Researcher: The target is 7,8-dihydroneopterin aldolase from Bacteroidota, possibly just one domain of it: MNKISIEGMVFYANHGFYEEENKIGGKFSVDLEFETRFESEASEKDNIDGTVNYEQVYAIVEGEMKITSKLLEHLAQRIIERMYKTFNNISNIRLKVSKLNPPLGGEVKAVSIILEK

The starting antibody Fv, numbered sequentially along each chain, is: VH: QVQLQQSGAELMKPGASVKISCKATGYTFTDHSMEWVKQRPGHGLEWIGEINPSSGFANYNEKFKGKATFTADTSSNTAYMQLSSLTSEDSAVYYCARPKGKRSLGIAYWGQGTSVTVSS VL: DIKMTQSPSSMYASLGERVTITCKASQDIFKQLSWFQQKPGKSPKTLIYRASNLLDGVPSRFSGSGSGQDYSLTISSLEYEDMGIYYCLQYQFQPETFGSGTKLEIK

Predicted structure:
Amino acid sequence: MNKISIEGMVFYANHGFYEEENKIGGKFSVDLEFETRFESEASEKDNIDGTVNYEQVYAIVEGEMKITSKLLEHLAQRIIERMYKTFNNISNIRLKVSKLNPPLGGEVKAVSIILEK
Amino acid sequence: QVQLQQSGAELMKPGASVKISCKATGYTFTDHSMEWVKQRPGHGLEWIGEINPSSGFANYNEKFKGKATFTADTSSNTAYMQLSSLTSEDSAVYYCARPKGKRSLGIAYWGQGTSVTVSS
Amino acid sequence: DIKMTQSPSSMYASLGERVTITCKASQDIFKQLSWFQQKPGKSPKTLIYRASNLLDGVPSRFSGSGSGQDYSLTISSLEYEDMGIYYCLQYQFQPETFGSGTKLEIK
């Protein structure tokens, strides 16, 4: 069992519960980790066939991040569901969605939701 | 032997709500997502959204948020779609559908369709 | 939303002809594309998933190909039972989106 990690994917998006957040937007970071089985032939031949295409993974995350959500948990769940819908050889997804520099009145680097499925 | 049996045709008045059922047999209901599709003459096919029956998580095409609501009853292996505040634009045939894999590989199995007619 | 441009919108063909129907996606969909057949008054029937994989029970005269943005469905030798409307569906990106359909009519 092998793990793949795609970390620090940054997006400017309009997620948030309040209407003002949906208009002003914010900076978000996404970290994604999951387990996969590399087919030995693909690994031995150094080719992408038989493994997870990380460009496709990035495209999934990017596509879901463009769809505004009021709840970050719902956004995170959509990403996880699309990942499983796309790849049948993955398991144990850990996804972290962070809103960076959130306006909480004090200095806060990020507020994050983490889902494991 | 996968079968998706939908409820019968509905003749509705504007402003009403309707609930369409989709009973699944021939597989483990909670192992696969259930998807919903709208078909109107001249407008082709539109994806409404999907529900994961095991968690109840539903995901909607933005076009149908506020119009459609999905539920799933795991004790009866039945998925439901409720359409609210019906207008003539909601007159269509509605399909439930299941992907080939647990969650992957696109739609493979279709219900027989449920016709909804909203009188003007 | 990913636009699926399906061509032609309709066509006429004779029995035994080779028929090709195309779908073009507005961006790379990584082969996450299905083909469906729908006969009048019936629900759609899935023919192909992941661009090129036949569902069990689908006649071998059907084949799919393509990658990136460009995909095709081919019927190697047209039969009476192949009359109907053909649709593609991309399922890489939400919302999932269908092509507008190709009506196939037989003499």
């Amino acid at each position: 069992m092998n793990k793949i990690s795609i970390e620090g994917m940054v997006f400017y998006a309009n997620h948030g519960f309040y209407e003002e957040e949906n208009k002003i937007g914010g900076k978000f970071s996404v970290d994604l980790e999951f387990e996969t089985r590399f087919e030995s032939e693909a690994s031995e031949k150094d080719n992408i066939d038989g493994t997870v295409n990380y460009e496709q993974v990035y495209a999934i995350v990017e596509g879901e991040m463009k769809i505004t959500s009021k709840l970050l948990e719902h956004l995170a769940q959509r990403i996880i569901e699309r990942m499983y819908k796309t790849f049948n050889n993955i398991s144990n997804i850990r996804l972290k969605v962070s809103k960076l520099n959130p306006p909480l009145g004090g200095e806060v680097k990020a507020v994050s939701i983490i889902l494991e499925k | 032997q996968v079968q998706l049996q939908q409820s019968g045709a509905e003749l509705m008045k504007p402003g009403a709500s309707v609930k369409i059922s989709c009973k699944a047999t021939g597989y483990t209901f909670t192992d696969h997502s259930m998807e919903w599709v709208k078909q109107r003459p001249g407008h082709g096919l539109e994806w409404i959204g999907e529900i994961n029956p095991s968690s109840g998580f539903a995901n909607y095409n933005e076009k149908f948020k506020g119009k459609a609501t999905f539920t799933a009853d795991t004790s009866s292996n039945t998925a439901y779609m409720q359409l609210s505040s019906l207008t003539s634009e909601d007159s269509a045939v509605y399909y439930c559908a299941r992907p080939k894999g647990k969650r992957s590989l696109g739609i493979a199995y279709w219900g027989q369709g449920t016709s909804v007619t909203v009188s003007s | 939303d990913i636009k699926m441009t399906q061509s032609p919108s309709s066509m006429y063909a004779s029995l035994g002809e080779r028929v090709t129907i195309t779908c073009k996606a507005s961006q790379d969909i990584f082969k996450q594309l299905s083909w469906f057949q729908q006969k009048p008054g019936k629900s759609p029937k899935t023919l192909i998933y992941r661009a090129s994989n036949l569902l069990d029970g689908v006649p071998s005269r059907f084949s799919g190909s393509g990658s990136g943005q460009d995909y095709s469905l081919t019927i190697s030798s047209l039969e009476y039972e192949d009359m109907g409307i053909y649709y593609c569906l991309q399922y890489q990106f939400q919302p999932e989106t269908f092509g507008s359909g190709t009506k196939l009519e037989i003499k």

Modeller: All structures and binding effects here are computed, and would take experiments to confirm.

Researcher: The first trial swaps VH histidine 32 to tyrosine in CDR-H1, and glycine 101 to lysine and glycine 106 to glutamate in CDR-H3. None of the original residues touches the target steadily. What happens?

Modeller: The calculation favors the trio, which becomes the best design so far. The new residues make no steady contact either, but their surroundings change. VH Ser33 gains a hydrogen bond to target Lys85, and VH Leu105 and VL Gln94 settle against target Arg82. VH Glu35 and Arg103 lose their salt bridges to target Lys85 and Glu81, respectively, and VH Glu62 leaves target Ile67. Replacing flexible glycines may reshape the loop, though no single swap can take the credit.

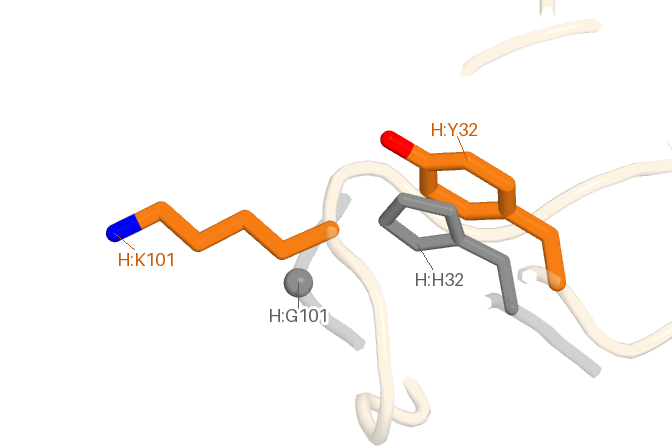
VH glycine 101 to lysine and histidine 32 to tyrosine, with old side chains gray and new ones orange; target residues, blue in these close-ups, are too distant to appear. The close-ups each come from a single predicted structure, whose polar contacts are dashed; the text counts only contacts that most of the models share.

Researcher: Building on that, what about VL lysine 31 to proline in CDR-L1, with phenylalanine 93 to proline and glutamate 96 to tyrosine in CDR-L3? Lys31 grazes target Asp49, Phe93 rests on target Ala59, and Glu96 brushes target Arg82.

Modeller: This comes out behind in the prediction and is dropped. VL Tyr96 lies against target Arg82 and hydrogen-bonds to it, but neither proline holds a contact. VH Glu50 switches from target Lys85 to Arg82, and VL Gln94 loses a hydrogen bond to target Glu64. Proline restricts the backbone, so the pair may distort the loops.

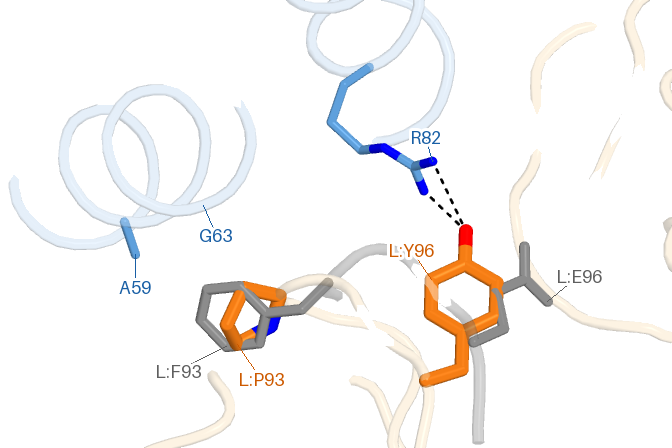
VL glutamate 96 to tyrosine and phenylalanine 93 to proline, with target Ala59, Gly63 and Arg82.

Researcher: Next come VH phenylalanine 57 to histidine, VH leucine 105 to glutamate and VL glutamine 32 to threonine. Phe57, in CDR-H2, lies across target His74, Gln77, Arg78 and Glu81. Leu105 leans on target Arg82 and Lys85, while Gln32 skims target Gln56 and Thr86.

Modeller: They are expected to reduce affinity, so they aren't kept. The pose shifts, with VH Glu105 forming salt bridges to both basic residues and VL Thr32 hydrogen-bonding to target Gln56. However, VH His57 only grazes target Glu81. The new polar bonds, which must compete with water, may not repay the loss of that broad aromatic contact.

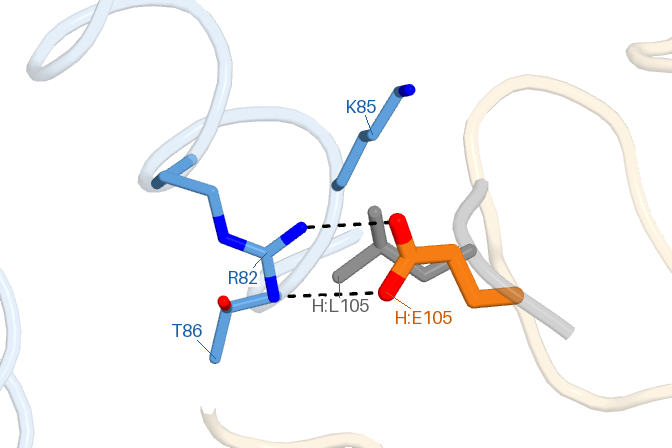
VH leucine 105 to glutamate, with target Arg82, Lys85 and Thr86.

Researcher: Suppose VL glutamine 92 and glutamine 94 both go to phenylalanine. Gln92 hydrogen-bonds to target Gln56, while Gln94 bonds to target Glu64 and touches Arg82.

Modeller: That variant is inferior by the score and is set aside. VL Phe92 covers target Gln56, Ala59, Ile60 and Thr86, and VL Phe94 meets target Ile67. But both hydrogen bonds vanish, VH Leu105 comes off target Arg82, and VL Asp28 nears target Glu55, a like charge. This helical surface seems to need polar partners more than extra bulk.

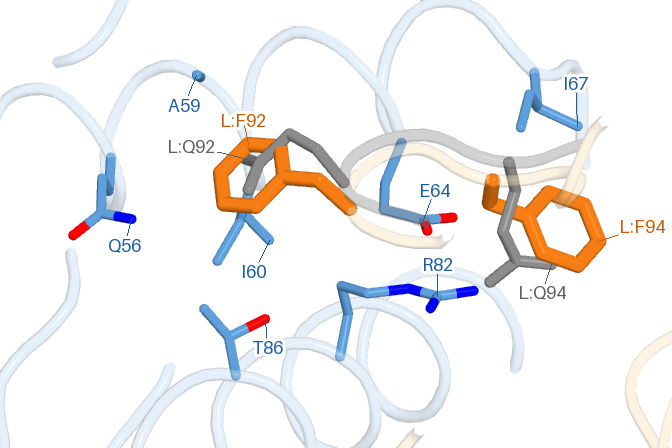
VL glutamine 92 and glutamine 94 to phenylalanine, with target Gln56, Ala59, Ile60, Glu64, Ile67, Arg82 and Thr86.

Researcher: How about VH glutamate 50 to arginine, VH serine 104 to glutamine and VL glutamine 94 to histidine? Glu50, in CDR-H2, forms a salt bridge with target Lys85, which Ser104 just reaches. Gln94 still contacts target Glu64 and Arg82.

Modeller: By the model, this is far less likely to bind, and it is discarded. No reliable pose emerges, so there are no new contacts to describe. Putting a positive arginine where an acid pairs with target Lys85 is a plausible cause, but the other swaps may contribute.

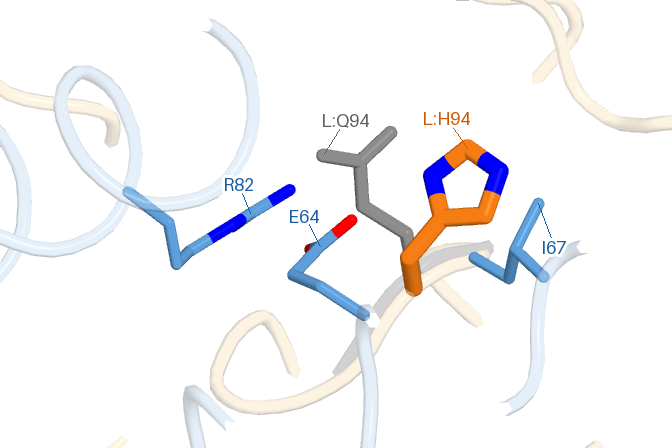
VL glutamine 94 to histidine, overlaid on the earlier design's pose, with target Glu64, Ile67 and Arg82.

Researcher: Now take VH serine 33 to aspartate and VL asparagine 53 to arginine. Ser33 hydrogen-bonds to target Lys85, and Asn53, in CDR-L2, has no lasting contact.

Modeller: The pair is expected to enhance affinity and gives the new best design so far. VH Asp33 makes a salt bridge to target Lys85, joining VH Glu50 there. That attraction probably outweighs having target Glu81, another acid, close by. VL Arg53 has no steady partner, though a longer-range effect can't be excluded.

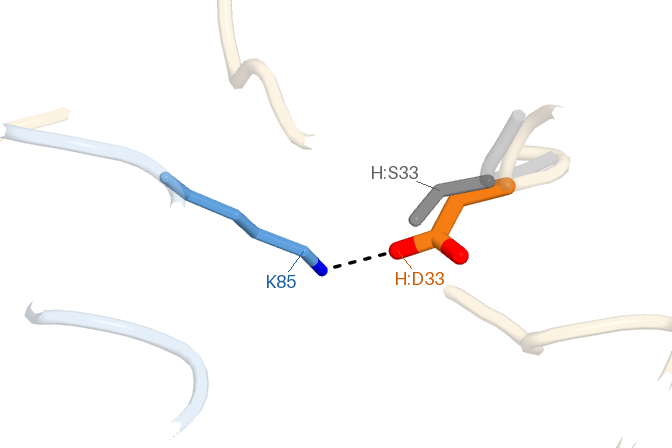
VH serine 33 to aspartate, with target Lys85.

Researcher: On that design, what do VH serine 104 to lysine and VL phenylalanine 93 to threonine do? Ser104 has only a light touch on target Lys85, and Phe93 sits on target Ala59.

Modeller: They come out ahead in the prediction, and both carry forward into the best design so far. VH Lys104 runs along target Lys85 and hydrogen-bonds to the backbone of Tyr84 and Phe87, and to Asn88. A target helix ends here, and exposed carbonyls at a helix end suit a positive amine, which may explain the gain. VL Thr93 only skims target Ala59, Gly63 and Arg82. Meanwhile, VH Asn59 leaves target Arg78 to hydrogen-bond with Glu81, an acid that VH Glu50 also approaches.

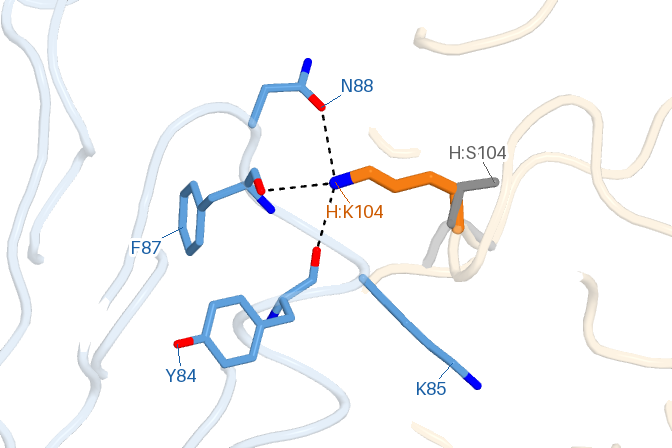
VH serine 104 to lysine, with target Tyr84, Lys85, Phe87 and Asn88.

Researcher: Consider VH leucine 105 to valine with VL glutamate 96 to alanine. Leu105 rests against target Arg82 and Lys85, and Glu96 now has a salt bridge to that arginine.

Modeller: The calculation strongly disfavors them, and neither stays. VH Val105 reaches only target Lys85, and VL Ala96 holds no contact. VL Tyr91 also loses its backbone hydrogen bond to target Arg82, while VL Gln94 gives up target Glu64 and leans on the arginine. Stripping several partners from Arg82 at once is the likely cost.

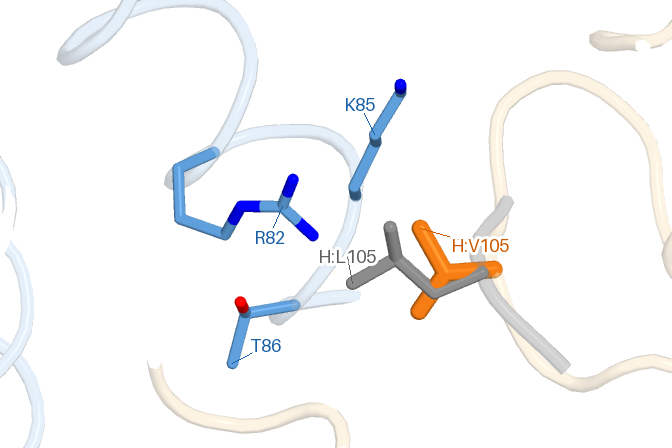
VH leucine 105 to valine, with target Arg82, Lys85 and Thr86.

Researcher: What of VH asparagine 59 to lysine and VL threonine 93 to glutamine? Asn59, in CDR-H2, bonds to target Glu81, and Thr93 brushes target Ala59, Gly63 and Arg82.

Modeller: The model makes this less likely to bind, so the best design so far stands. VH Lys59 forms a salt bridge with target Glu81 but sits near positive Lys85, and VL Gln93 makes only glancing contacts. VL Arg50 and Arg53 both pair with target Asp49, yet VH Phe57 slips off target His74 and Gln77. Charge repulsion and that lost packing may outweigh the added bridges.

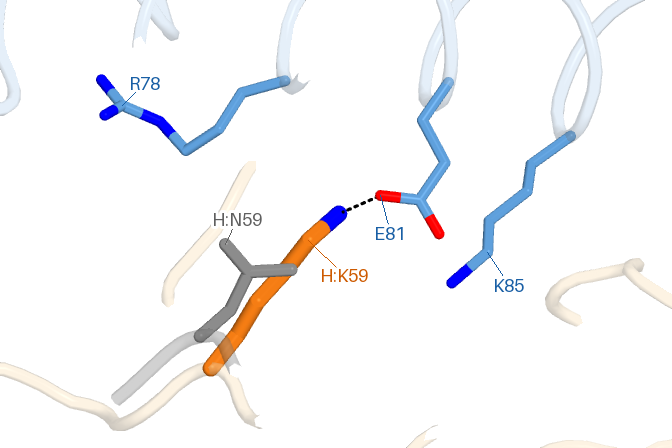
VH asparagine 59 to lysine, with target Arg78, Glu81 and Lys85.

Researcher: Another trial takes VH lysine 104 back to serine and VH leucine 105 to tyrosine. Lys104 bonds to target Tyr84, Phe87 and Asn88, and Leu105 covers target Arg82 and Lys85.

Modeller: By the score it is inferior, and it goes no further. VH Tyr105 keeps both of leucine's partners, but VH Ser104 loses the helix-end bonds. The links from VL Glu96 to target Arg82 and from VH Asn59 to target Glu81 also break. New contacts, including VH Arg103 on target Tyr84, apparently don't compensate.

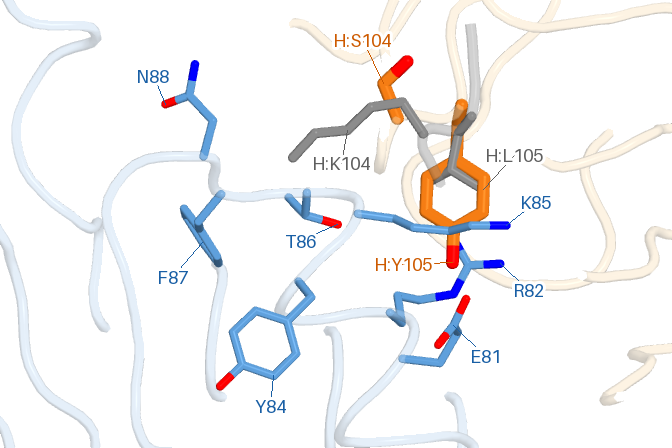
VH leucine 105 to tyrosine and lysine 104 to serine, with target Glu81, Arg82 and Tyr84 through Asn88.

Researcher: And VH aspartate 33 to glutamate with VL tyrosine 91 to phenylalanine? Asp33 pairs with target Lys85 near Glu81, and Tyr91, in CDR-L3, bonds through its backbone to target Arg82.

Modeller: The prediction is about level, so the swaps aren't adopted. VH Glu33 keeps the salt bridge and adds packing against target Lys85, still near Glu81. VL Phe91 retains the backbone bond, which needs no side-chain hydroxyl.

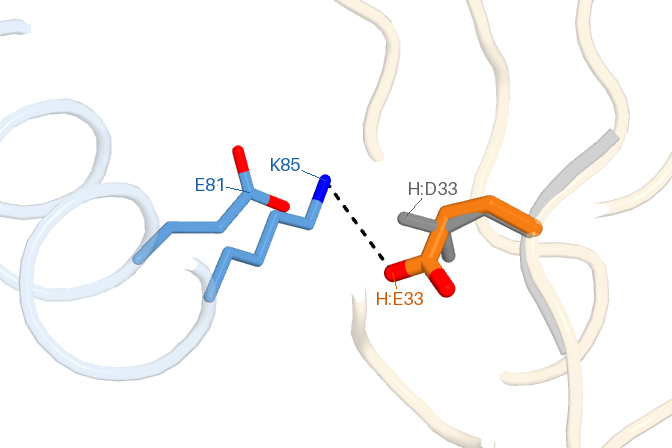
VH aspartate 33 to glutamate, with target Glu81 and Lys85.

Researcher: What if VH asparagine 59 to lysine is combined with VH lysine 104 to serine? Asn59 holds target Glu81, and Lys104 holds the helix end.

Modeller: That falls far behind in the prediction and is dropped. VH Lys59 now bridges to target Glu64 but lies near positive Arg78 and Arg82. VH Phe57 again leaves target His74 and Gln77, and VH Ser104 merely grazes target Lys85. The drop exceeds that of the earlier Lys59 trial, suggesting Lys104 matters, although those variants also differ at VL 93.

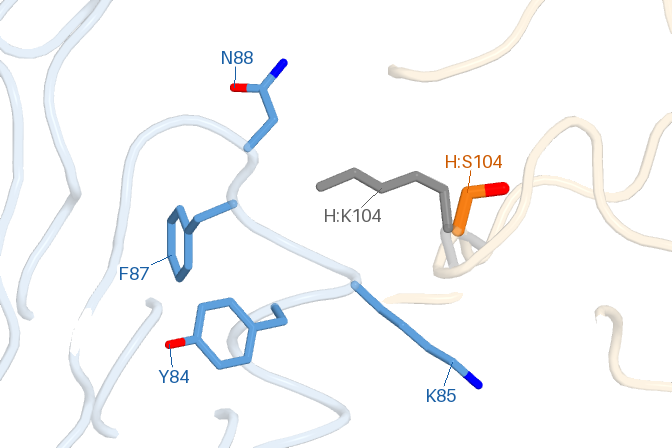
VH lysine 104 to serine, with target Tyr84, Lys85, Phe87 and Asn88.

Researcher: Then there are VH phenylalanine 57 to leucine, VH arginine 103 to lysine and VL phenylalanine 30 to isoleucine. Phe57 spans target His74, Gln77, Arg78 and Glu81. Arg103 skims target Tyr84 and Lys85, and Phe30, in CDR-L1, covers target Glu55, Gln56 and Ala59.

Modeller: These are expected to reduce affinity sharply, and none is kept. The model finds no trustworthy placement for the antibody. The swaps look conservative, but branched side chains may be poor substitutes for two flat rings lying on helices.

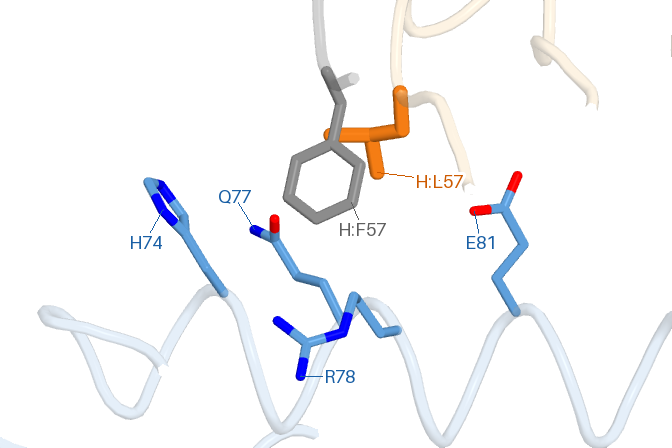
VH phenylalanine 57 to leucine, with target His74, Gln77, Arg78 and Glu81.

Researcher: How does VH aspartate 33 to glutamate fare beside VL tyrosine 91 to methionine? The old contacts are again the salt bridge to target Lys85 and the backbone bond to target Arg82.

Modeller: The calculation has no clear preference, leaving the best design so far unchanged. VH Glu33 pairs with target Lys85 and lies along it, and VL Met91 preserves the backbone bond. Even the ring seems dispensable at VL 91.

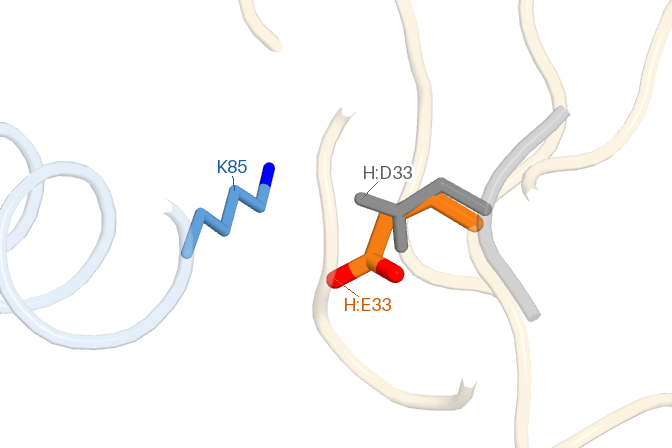
VH aspartate 33 to glutamate, with target Lys85.

Researcher: What about VH phenylalanine 57 to leucine with VL glutamate 96 to tyrosine? Phe57 has its patch from target His74 to Glu81, and Glu96 its salt bridge to target Arg82.

Modeller: This pair is disfavored by the calculation and isn't retained. VH Leu57 has no steady contact. VL Tyr96 lies on target Arg82 and hydrogen-bonds to it, but lacks a charge, and VL Gln94 loses target Glu64, as in the earlier Tyr96 trial. Either swap could be responsible.

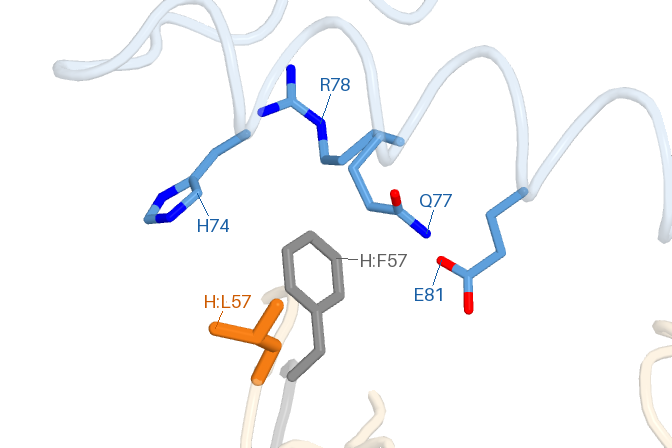
VH phenylalanine 57 to leucine, with target His74, Gln77, Arg78 and Glu81.

Researcher: Which design is best overall?

Modeller: The one carrying VH Tyr32, Asp33, Lys101, Lys104 and Glu106, with VL Arg53 and Thr93. It is far superior to the start by the score, and its predicted interface is confident. Its sequence is: VH: QVQLQQSGAELMKPGASVKISCKATGYTFTDYDMEWVKQRPGHGLEWIGEINPSSGFANYNEKFKGKATFTADTSSNTAYMQLSSLTSEDSAVYYCARPKKKRKLEIAYWGQGTSVTVSS VL: DIKMTQSPSSMYASLGERVTITCKASQDIFKQLSWFQQKPGKSPKTLIYRASRLLDGVPSRFSGSGSGQDYSLTISSLEYEDMGIYYCLQYQTQPETFGSGTKLEIK

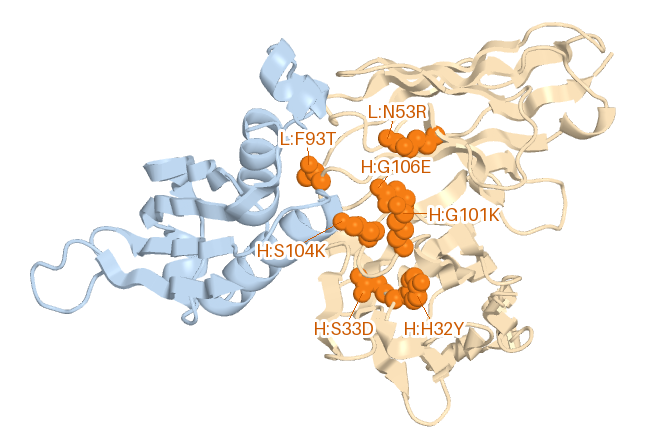
The whole final complex, with the target pale blue, the binder pale orange and side chains that differ from the start as orange spheres.

Researcher: So what does this target want from a binder?

Modeller: The predictions favor acids around its two central positive residues. Target Lys85 takes VH Glu50 and either aspartate or glutamate at VH 33. Target Arg82 takes VL Glu96 and the backbone of VL 91, where several side chains serve. VH Leu105 lies against both, and VH Lys104 reaches the helix end beside them.

Around that center, they favor aromatic rings at VH 57 and VL 30, and neutral hydrogen-bonding amides at VH 59, VL 92 and VL 94, facing target Glu81, Gln56 and Glu64. They argue against positive charge at VH 50 or 59, prolines at VL 31 and 93, shortening the partners of target Arg82, and giving up those rings or hydrogen bonds, even for new salt bridges or wider packing. Since every trial combines swaps, each single-position preference remains an inference.